Sequence changes in a minibinder against a fascin domain-containing protein

The target is a fascin domain-containing protein from Fusobacterium ulcerans.

Target sequence: MKIMKEVTVAIAISGGKYLTAVNRGGMGEKENLLSIHTDAKAIGPWEEFSFEKCDDTHVAIKTGSGKYLSIKSNNNTDPGNAFPVHTDAVWIREWERFTLCYLENGKYALRTASGNYVTFVNNGGMSDKYLQLSTDATTITPKEKVQVILVP

Starting binder sequence: MSHFEMVLSRGYKLKFLGVKDGEILLYKIEASSEEELREEFEEFLSEFEDEDDRRELREMFESLLRRL

Modelled complex:
């Protein structure tokens, strides 16, 4: 019987960089803290994720600590706008649901439940003092494209 | 409209990422021998209805085994 099984992946962005969940995830949204980095040059434990199926069109993005990526913000009255992505969600609600969209040539886009795309600001590599991801893109440009890498 | 990727690592561990008609499949096999890995891989292939897909996947699998 074929079933989707939890497989560890890395998410590669342009320039040979990888998405990072700081501390393997579990960090909340804070003005002074960034739970996400985009400058990793190698795959370590913090760059490992898995996709958990939510429904026919949505997945949650699970960090190594077992908690999920989320776009939920206490200051947010319009979900899907450019808000910090954090890694401390323990429940899968609308803010933890993404669509992994296949584009071509092994490239994917991540779409939020509200229909916007996740953007890797400056094609990744931002200093930890600045926003790493935004979630307000309505079109796909190179900054929204990732590869999904099977981790051995 | 198919895109298939496999990684075979030491210890007969296969990881698979497949896309067909926009549908994404992630799967893994953790076997204890080459014989068990081949048996589980053939069972996995039986879930694919397209003969061309099964042929492509089998060719990829055999190529990876030769490099192991």
């Amino acid at each position: 019987m074929k079933i989707m099984k939890e497989v560890t992946v890395a998410i590669a962005i342009s320039g040979g960089k990888y998405l990072t969940a700081v501390n393997r995830g579990g960090m909340g949204e804070k003005e002074n803290l960034l739970s996400i980095h985009t400058d990793a040059k190698a795959i370590g434990p913090w760059e490992e994720f898995s996709f958990e199926k939510c429904d026919d069109t949505h997945v949650a993005i699970k960090t190594g600590s077992g908690k999920y990526l989320s776009i939920k913000s206490n200051n947010n009255t319009d979900p899907g706008n450019a808000f910090p992505v954090h890694t401390d969600a323990v429940w899968i609600r609308e803010w933890e649901r993404f669509t992994l969209c296949y584009l071509e040539n092994g490239k994917y886009a991540l779409r939020t439940a509200s229909g916007n795309y996740v953007t890797f600001v400056n094609n990744g590599g931002m200093s930890d003092k600045y926003l790493q991801l935004s979630t307000d893109a309505t079109t796909i440009t190179p900054k929204e494209k990732v590869q999904v890498i099977l981790v051995p | 409209m198919s895109h298939f990727e496999m990684v075979l690592s030491r210890g007969y561990k296969l990881k698979f990422l497949g896309v067909k008609d926009g549908e994404i499949l992630l799967y893994k096999i953790e076997a204890s021998s080459e014989e068990e890995l081949r048996e589980e891989f053939e069972e996995f292939l039986s879930e694919f209805e397209d003969e061309d897909d099964r042929r492509e996947l089998r060719e990829m699998f055999e190529s990876l085994l030769r490099r192991l």

Nothing here is measured in the laboratory: all structures and effects on binding are a model's predictions.

1. Problem: The template, meaning the best design so far, is initially the starting binder. Its Ile24, on strand 3, rests against target Leu100 and Tyr108. What does I24V do? Solution: The change is predicted to be harmless, but brings no gain and is not kept. Val24 gives up those contacts and forms backbone hydrogen bonds with target Lys53 and Asp56, which may offset the smaller side chain.

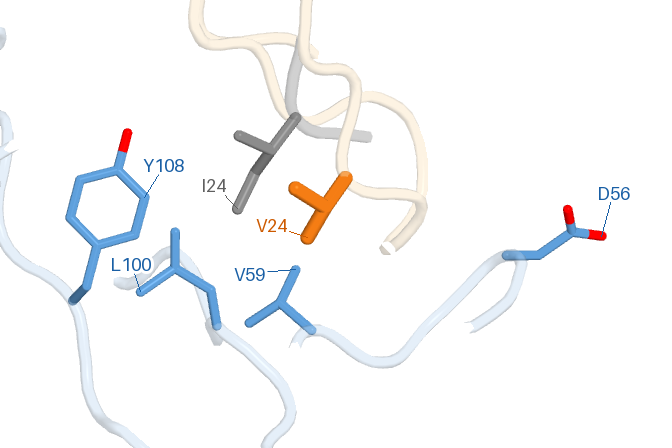
I24V near target Asp56, Val59, Leu100 and Tyr108, with the old side chain gray, the new one orange and target residues blue. The close-ups each come from a single predicted structure, whose polar contacts are dashed; the text goes by what most predictions agree on, which may be fewer bonds.

2. Problem: Binder Leu26, on strand 3, touches target Val7 and Phe51. How does L26F fare? Solution: The mutant matches the template in silico, and the template stays. Phe26 keeps both partners, adds target Met4, Lys5, Glu6 and Lys53, and pairs its backbone with that of Met4. Contacts are both gained and lost elsewhere, so the ring may redistribute packing without improving it.

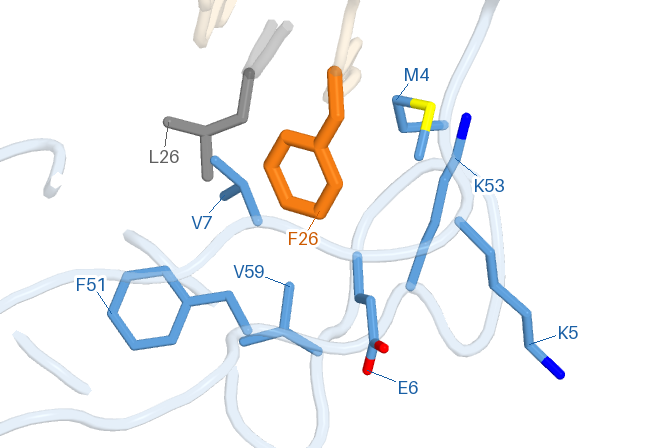
L26F among target Met4, Val7, Phe51 and Lys53.

3. Problem: Binder Glu5, on strand 1, grazes target Gly106, Val148 and Leu150, while Tyr27, on strand 3, meets target Ile3 and Lys5. What follows from E5D+Y27F? Solution: Predicted binding is about the same, and neither change is kept. Asp5 touches target Leu150, and Phe27 retains only Ile3. Preserving an acid and an aromatic ring probably makes this a mild pair.

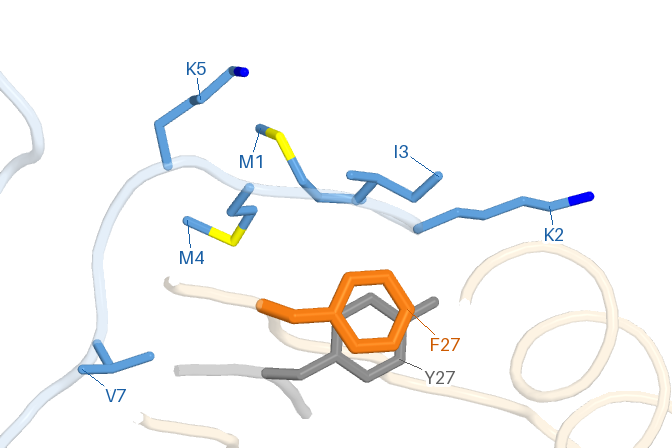
Y27F beside target Met1, Ile3 and Lys5.

4. Problem: On binder strand 2, Lys15 contacts target Val7, Leu150 and Val151 and hydrogen-bonds to the Val151 backbone, while Leu17 lies against target Val148 and Leu150. How does K15V+L17A compare? Solution: This mutant is predicted to bind far more weakly. Val15 touches target Val7, Leu150 and Pro152 without the hydrogen bond, and Ala17 reaches only Leu150. Shortening either side chain could be responsible.

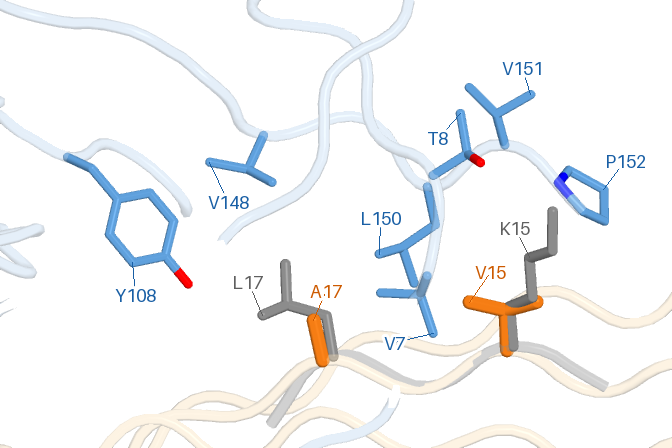
K15V+L17A near target Val7, Val148, Leu150, Val151 and Pro152.

5. Problem: Binder Leu17 touches target Val148 and Leu150, whereas Phe44, on helix 1, has no lasting target contact. What is the effect of L17M+F44K? Solution: The pair underperforms the template in silico. Met17 keeps both partners and adds target Tyr108, and Lys44 remains unengaged, so the contacts do not explain the decline. Methionine's flexibility may carry a cost, or lysine may disturb the binder's own packing.

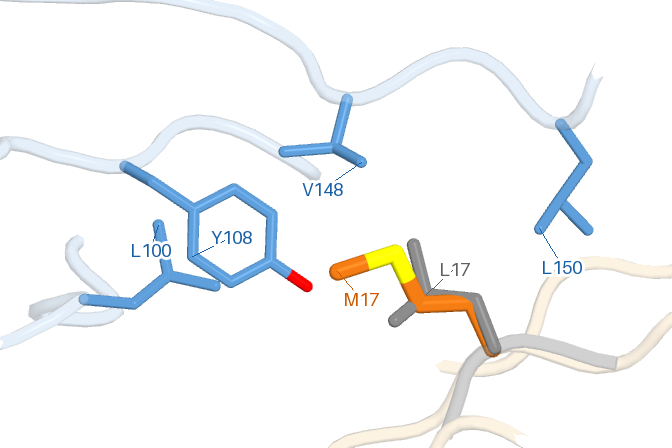
L17M with target Leu100, Tyr108, Val148 and Leu150.

6. Problem: L17K puts a positive charge where the binder's leucine meets target Val148 and Leu150. What happens? Solution: The change is predicted to be very harmful. Lys17 still touches both residues and even hydrogen-bonds to the Val148 backbone. That bond probably cannot repay the cost of stripping water from a charge among nonpolar side chains.

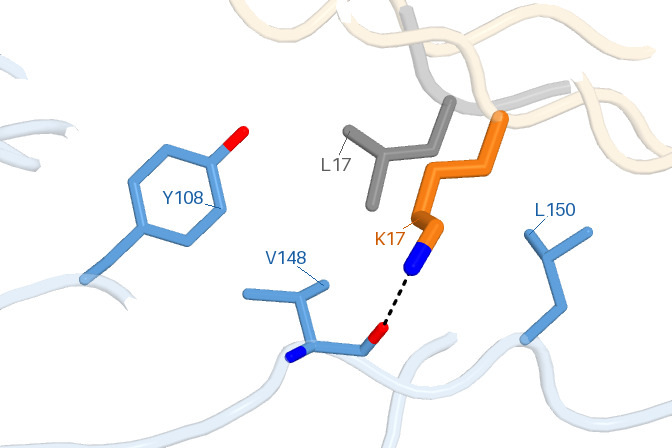
L17K beside target Tyr108, Val148 and Leu150.

7. Problem: Binder Glu5 only brushes target Gly106, Val148 and Leu150. How does reversing its charge with E5R turn out? Solution: Much weaker binding is predicted. Arg5 hydrogen-bonds to the target Val148 backbone, binder His3 reaches target Tyr108, and binder Glu23 forms a salt bridge with target Lys53. These gains do not account for the result, though a bulky cation may suit this largely nonpolar patch poorly.

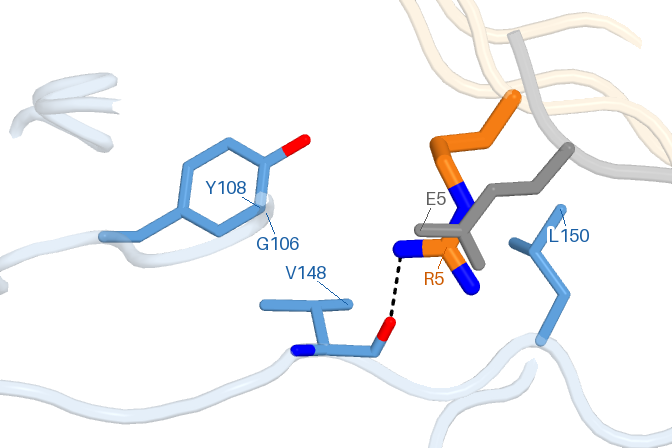
E5R near target Gly106, Tyr108, Val148 and Leu150.

8. Problem: E5K replaces the same binder glutamate, at the fringe of target Gly106, Val148 and Leu150. How does lysine fare? Solution: It underperforms the template in silico, though less severely than arginine. Lys5 hydrogen-bonds to the target Val148 backbone and touches Leu150, while binder His3 again meets target Tyr108. Together, the two mutants suggest that positive charge is unwelcome here.

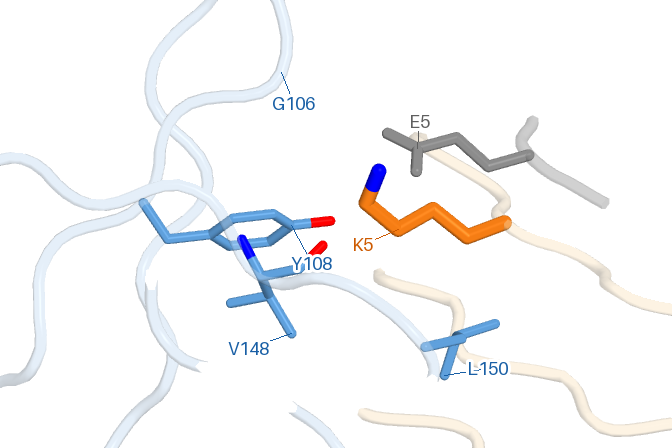
E5K near target Gly106, Tyr108, Val148 and Leu150.

9. Problem: Binder Leu25, on strand 3, leans on target Lys2 and Met4, while Glu47, on helix 1, has no consistent target partner. What does L25F+E47K do? Solution: The pair is predicted to be harmless, and the template is unchanged. Phe25 loses steady contact, Lys47 skims target Ile3, and binder Lys15 gains target Pro152. The contacts of Leu25 therefore seem dispensable, unless the other shifts compensate.

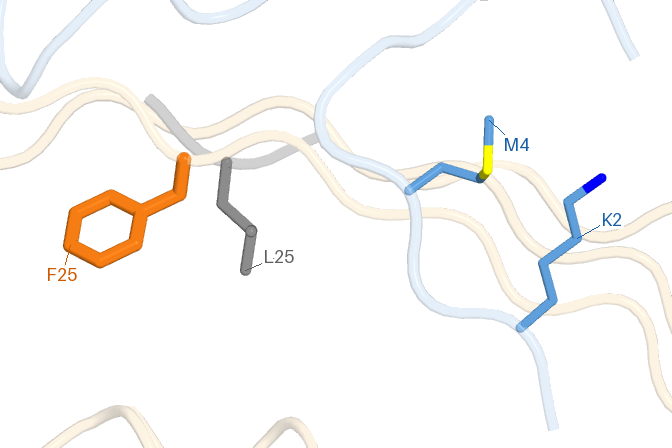
L25F beside target Lys2 and Met4.

10. Problem: L17N places a neutral amide where binder Leu17 contacts target Val148 and Leu150. What is the outcome? Solution: The mutant underperforms by a wide margin in silico. Asn17 hydrogen-bonds to target Tyr108 and keeps Leu150 but loses Val148. As with lysine, a polar bond appears to be a poor substitute for leucine's hydrophobic surface.

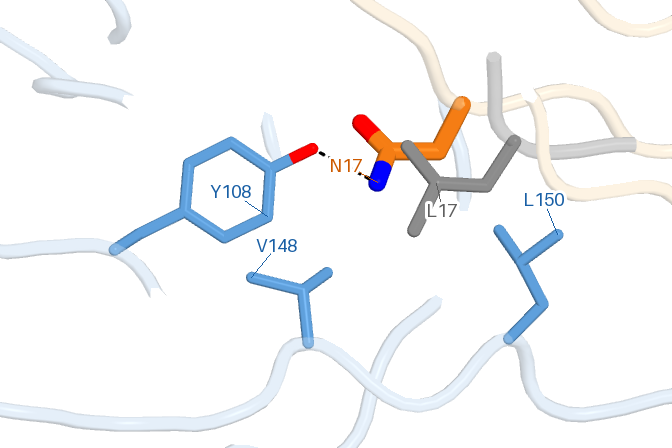
L17N with target Tyr108, Val148 and Leu150.

11. Problem: Binder Phe16, on strand 2, makes only glancing contact with target Leu150. What comes of F16R? Solution: Binding is predicted to be far weaker. The mutant cannot be placed reliably on the target, so its contacts are unknown. Because side chains alternate sides along a strand, Phe16 probably faces the binder's core, where a charge could disrupt the fold.

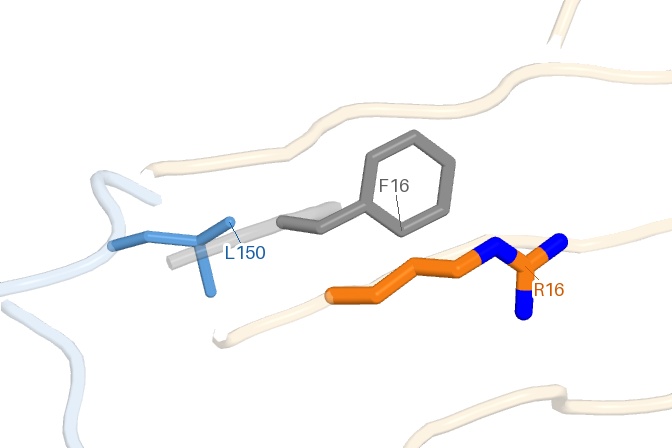
F16R near target Leu150.

12. Problem: L26M puts an unbranched side chain where binder Leu26 touches target Val7 and Phe51. How does it compare? Solution: The mutant outperforms the template in silico and replaces it. Met26 keeps both partners, adds target Met4, Glu6 and Lys53, and pairs its backbone with that of Met4. Phenylalanine makes similar contacts without a gain, so contacts alone do not explain the difference. Flexible methionine may simply fit with less strain.

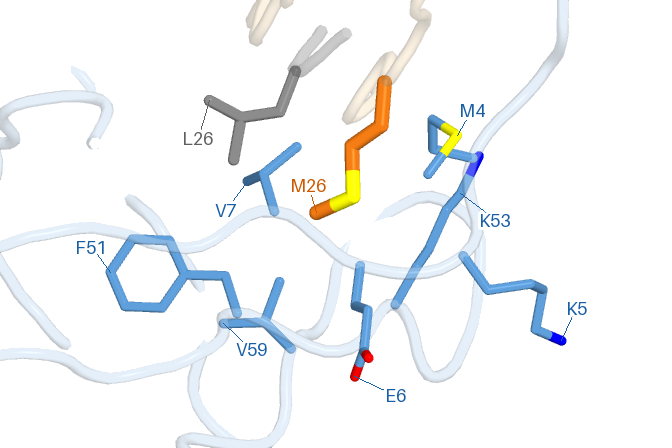
L26M among target Met4, Val7, Phe51 and Lys53.

13. Problem: In the template carrying Met26, Glu5 hydrogen-bonds to target Tyr108 and touches Leu150. Binder Lys28, on strand 3, contacts target Met4 and pairs backbones with Lys2, bringing like charges close. What does E5Q+K28Q do? Solution: The mutant is predicted to bind more tightly and becomes the template. Gln5 hydrogen-bonds to the backbone of target Val148 and Leu150, and binder His3 now bonds to target Tyr108. Gln28 keeps the backbone pairing without the positive charge. The new bonds, reduced repulsion or both may help, as neither change is tried alone.

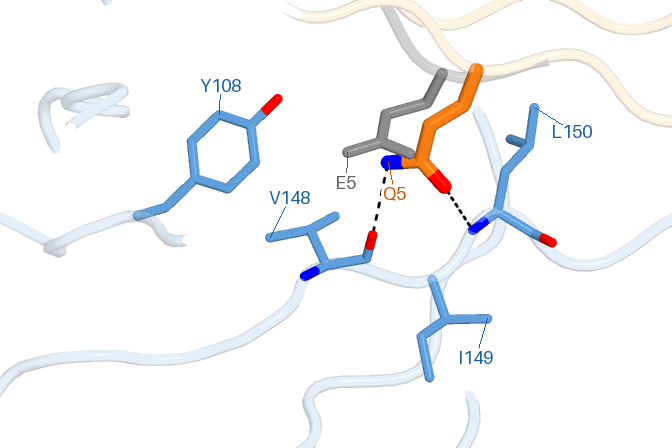
E5Q beside target Tyr108, Val148, Ile149 and Leu150.

14. Problem: On binder helix 1, Glu40 hydrogen-bonds to the backbone of target Met1, and Phe44 rests against that residue. How does E40Q+F44Y fare? Solution: The pair is predicted to be harmful. Both new residues preserve those interactions, but binder Ile24, Tyr27 and Glu47 lose touch with target Leu100, Ile3 and Met1, respectively. Either change might shift how the helix supports the strands.

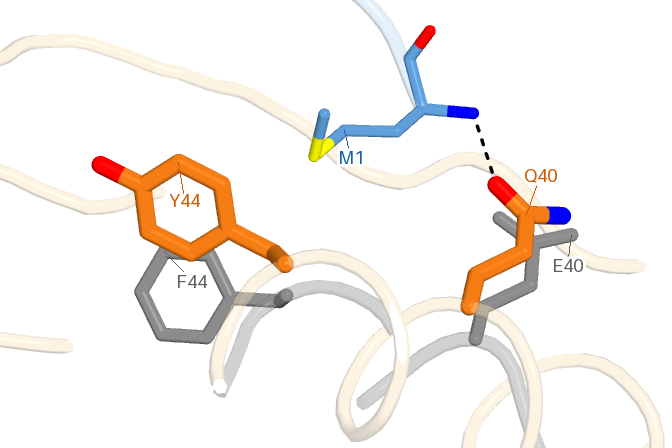
E40Q+F44Y around target Met1.

15. Problem: Binder Lys15 now lies against target Pro152. What is the effect of K15A? Solution: The mutant is predicted to bind more weakly. Ala15 still touches Pro152, but binder Gln5 loses its bond to target Leu150, and binder Leu17 and Val19 part from target Val7 and Tyr108, respectively. Although other contacts form, the long lysine may seat the strands better.

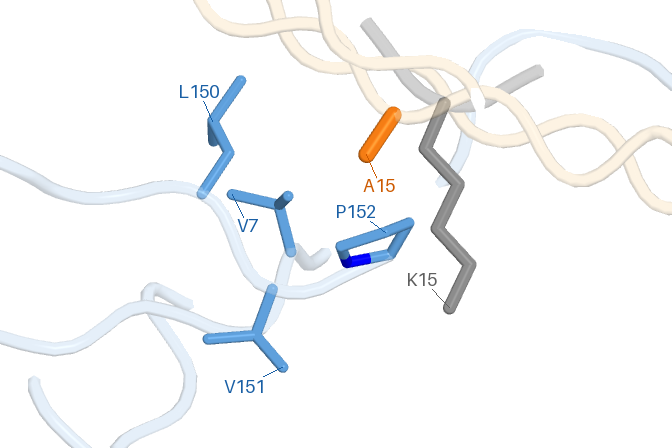
K15A near target Val7, Leu150, Val151 and Pro152.

16. Problem: Binder Phe16 grazes target Val7 and Leu150, and Gly22, in a binder loop, brushes target Asp56 and Thr57. What follows from F16L+G22I? Solution: The mutant greatly underperforms in silico. No trustworthy arrangement of the complex emerges, leaving no contacts to interpret. Leucine might underfill the binder's core, or isoleucine might strain a turn that needs glycine's flexibility.

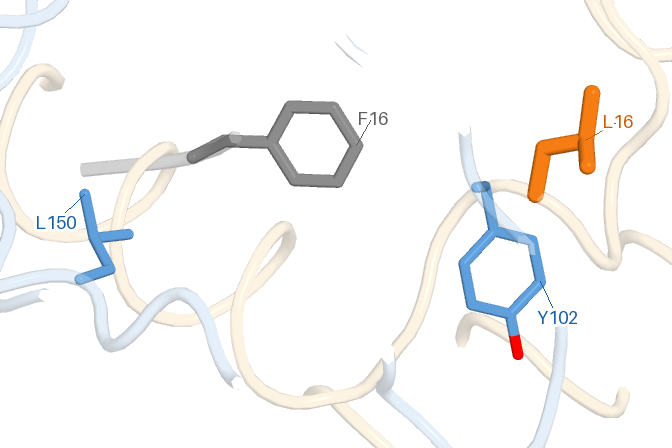
F16L laid onto the template's pose, near target Tyr102 and Leu150.

17. Problem: Binder Met26 contacts target Met4, Glu6, Val7, Phe51 and Lys53, with a backbone bond to Met4. What does M26L do now that Gln5 and Gln28 are present? Solution: The reversal is predicted to be harmful. Leu26 touches target Lys5, Phe51, Glu52 and Lys53 but loses Val7 and the Met4 pairing, and binder Gln5 loses its bond to target Leu150. Methionine again appears to position strand 3 better than leucine.

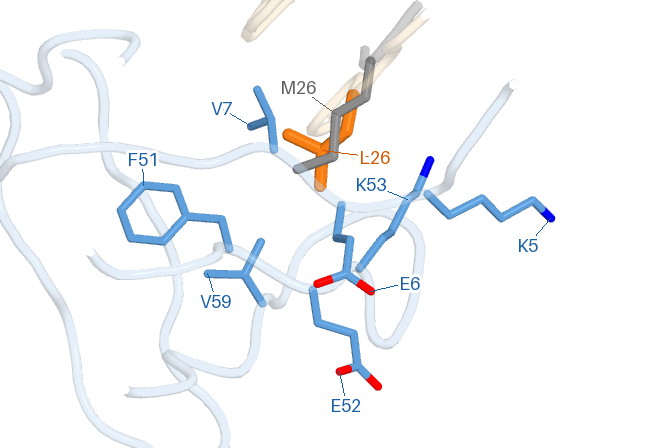
M26L among target Lys5, Val7, Phe51, Glu52 and Lys53.

18. Problem: Binder Ser9, on strand 1, scarcely reaches target Pro152, while binder Tyr27 lies against target Met1 and Ile3. How does S9A+Y27N compare? Solution: It underperforms the template in silico. Ala9 settles against Pro152, but Asn27 only skims target Lys5 and Val7, and binder Met26 and Gln5 lose their bonds to target Met4 and Leu150, respectively. Loss of the aromatic ring is a plausible cause, though the two changes are not separated.

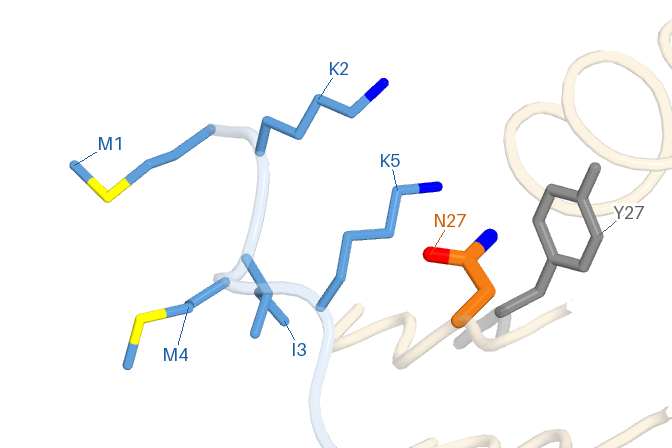
Y27N beside target Met1, Ile3, Met4 and Lys5.

The best design overall is mutant 13, which carries E5Q+L26M+K28Q. It is predicted to bind far more tightly than the starting binder, and its interface is modelled with confidence.

Final binder sequence: MSHFQMVLSRGYKLKFLGVKDGEILMYQIEASSEEELREEFEEFLSEFEDEDDRRELREMFESLLRRL

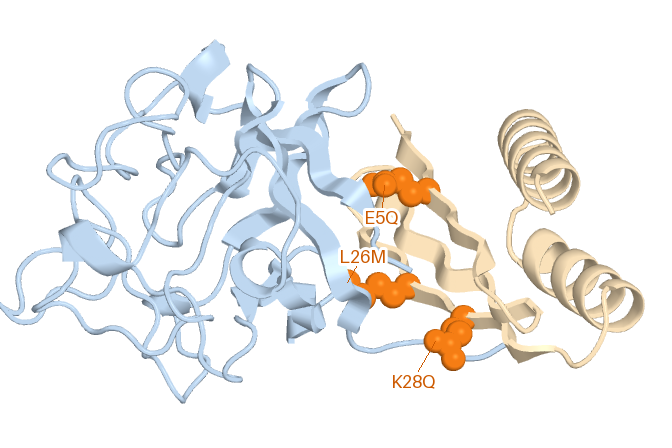
The whole final complex, with the target pale blue, the binder pale orange and the side chains that differ from the start as orange spheres.

The predictions favor a binder whose strands combine hydrogen bonds to the target's backbone with nonpolar packing. On strand 3, binder Ile24, Met26 and Gln28 pair with the backbones of target Asp56, Met4 and Lys2. Methionine is preferred at position 26, against target Val7 and Phe51, while position 24 accepts isoleucine or valine. An aromatic ring at position 27 seems to suit target Ile3.

Around target Leu150 and Pro152, the predictions favor leucine at binder position 17 and lysine at 15. Neutral glutamines at 5 and 28 are favored as a pair, the first bonding to the backbone of target Val148 and Leu150, the second avoiding a like charge beside target Lys2.

The predictions argue against positive charge at binder position 5, polar side chains at 17 and a short side chain at 15. They also favor leaving binder Phe16, Gly22, Glu40 and Phe44 in place, possibly to support the fold, although the last three are changed only in paired mutants. An added hydrogen bond does not by itself improve predicted binding when the side chain making it suits its surroundings poorly.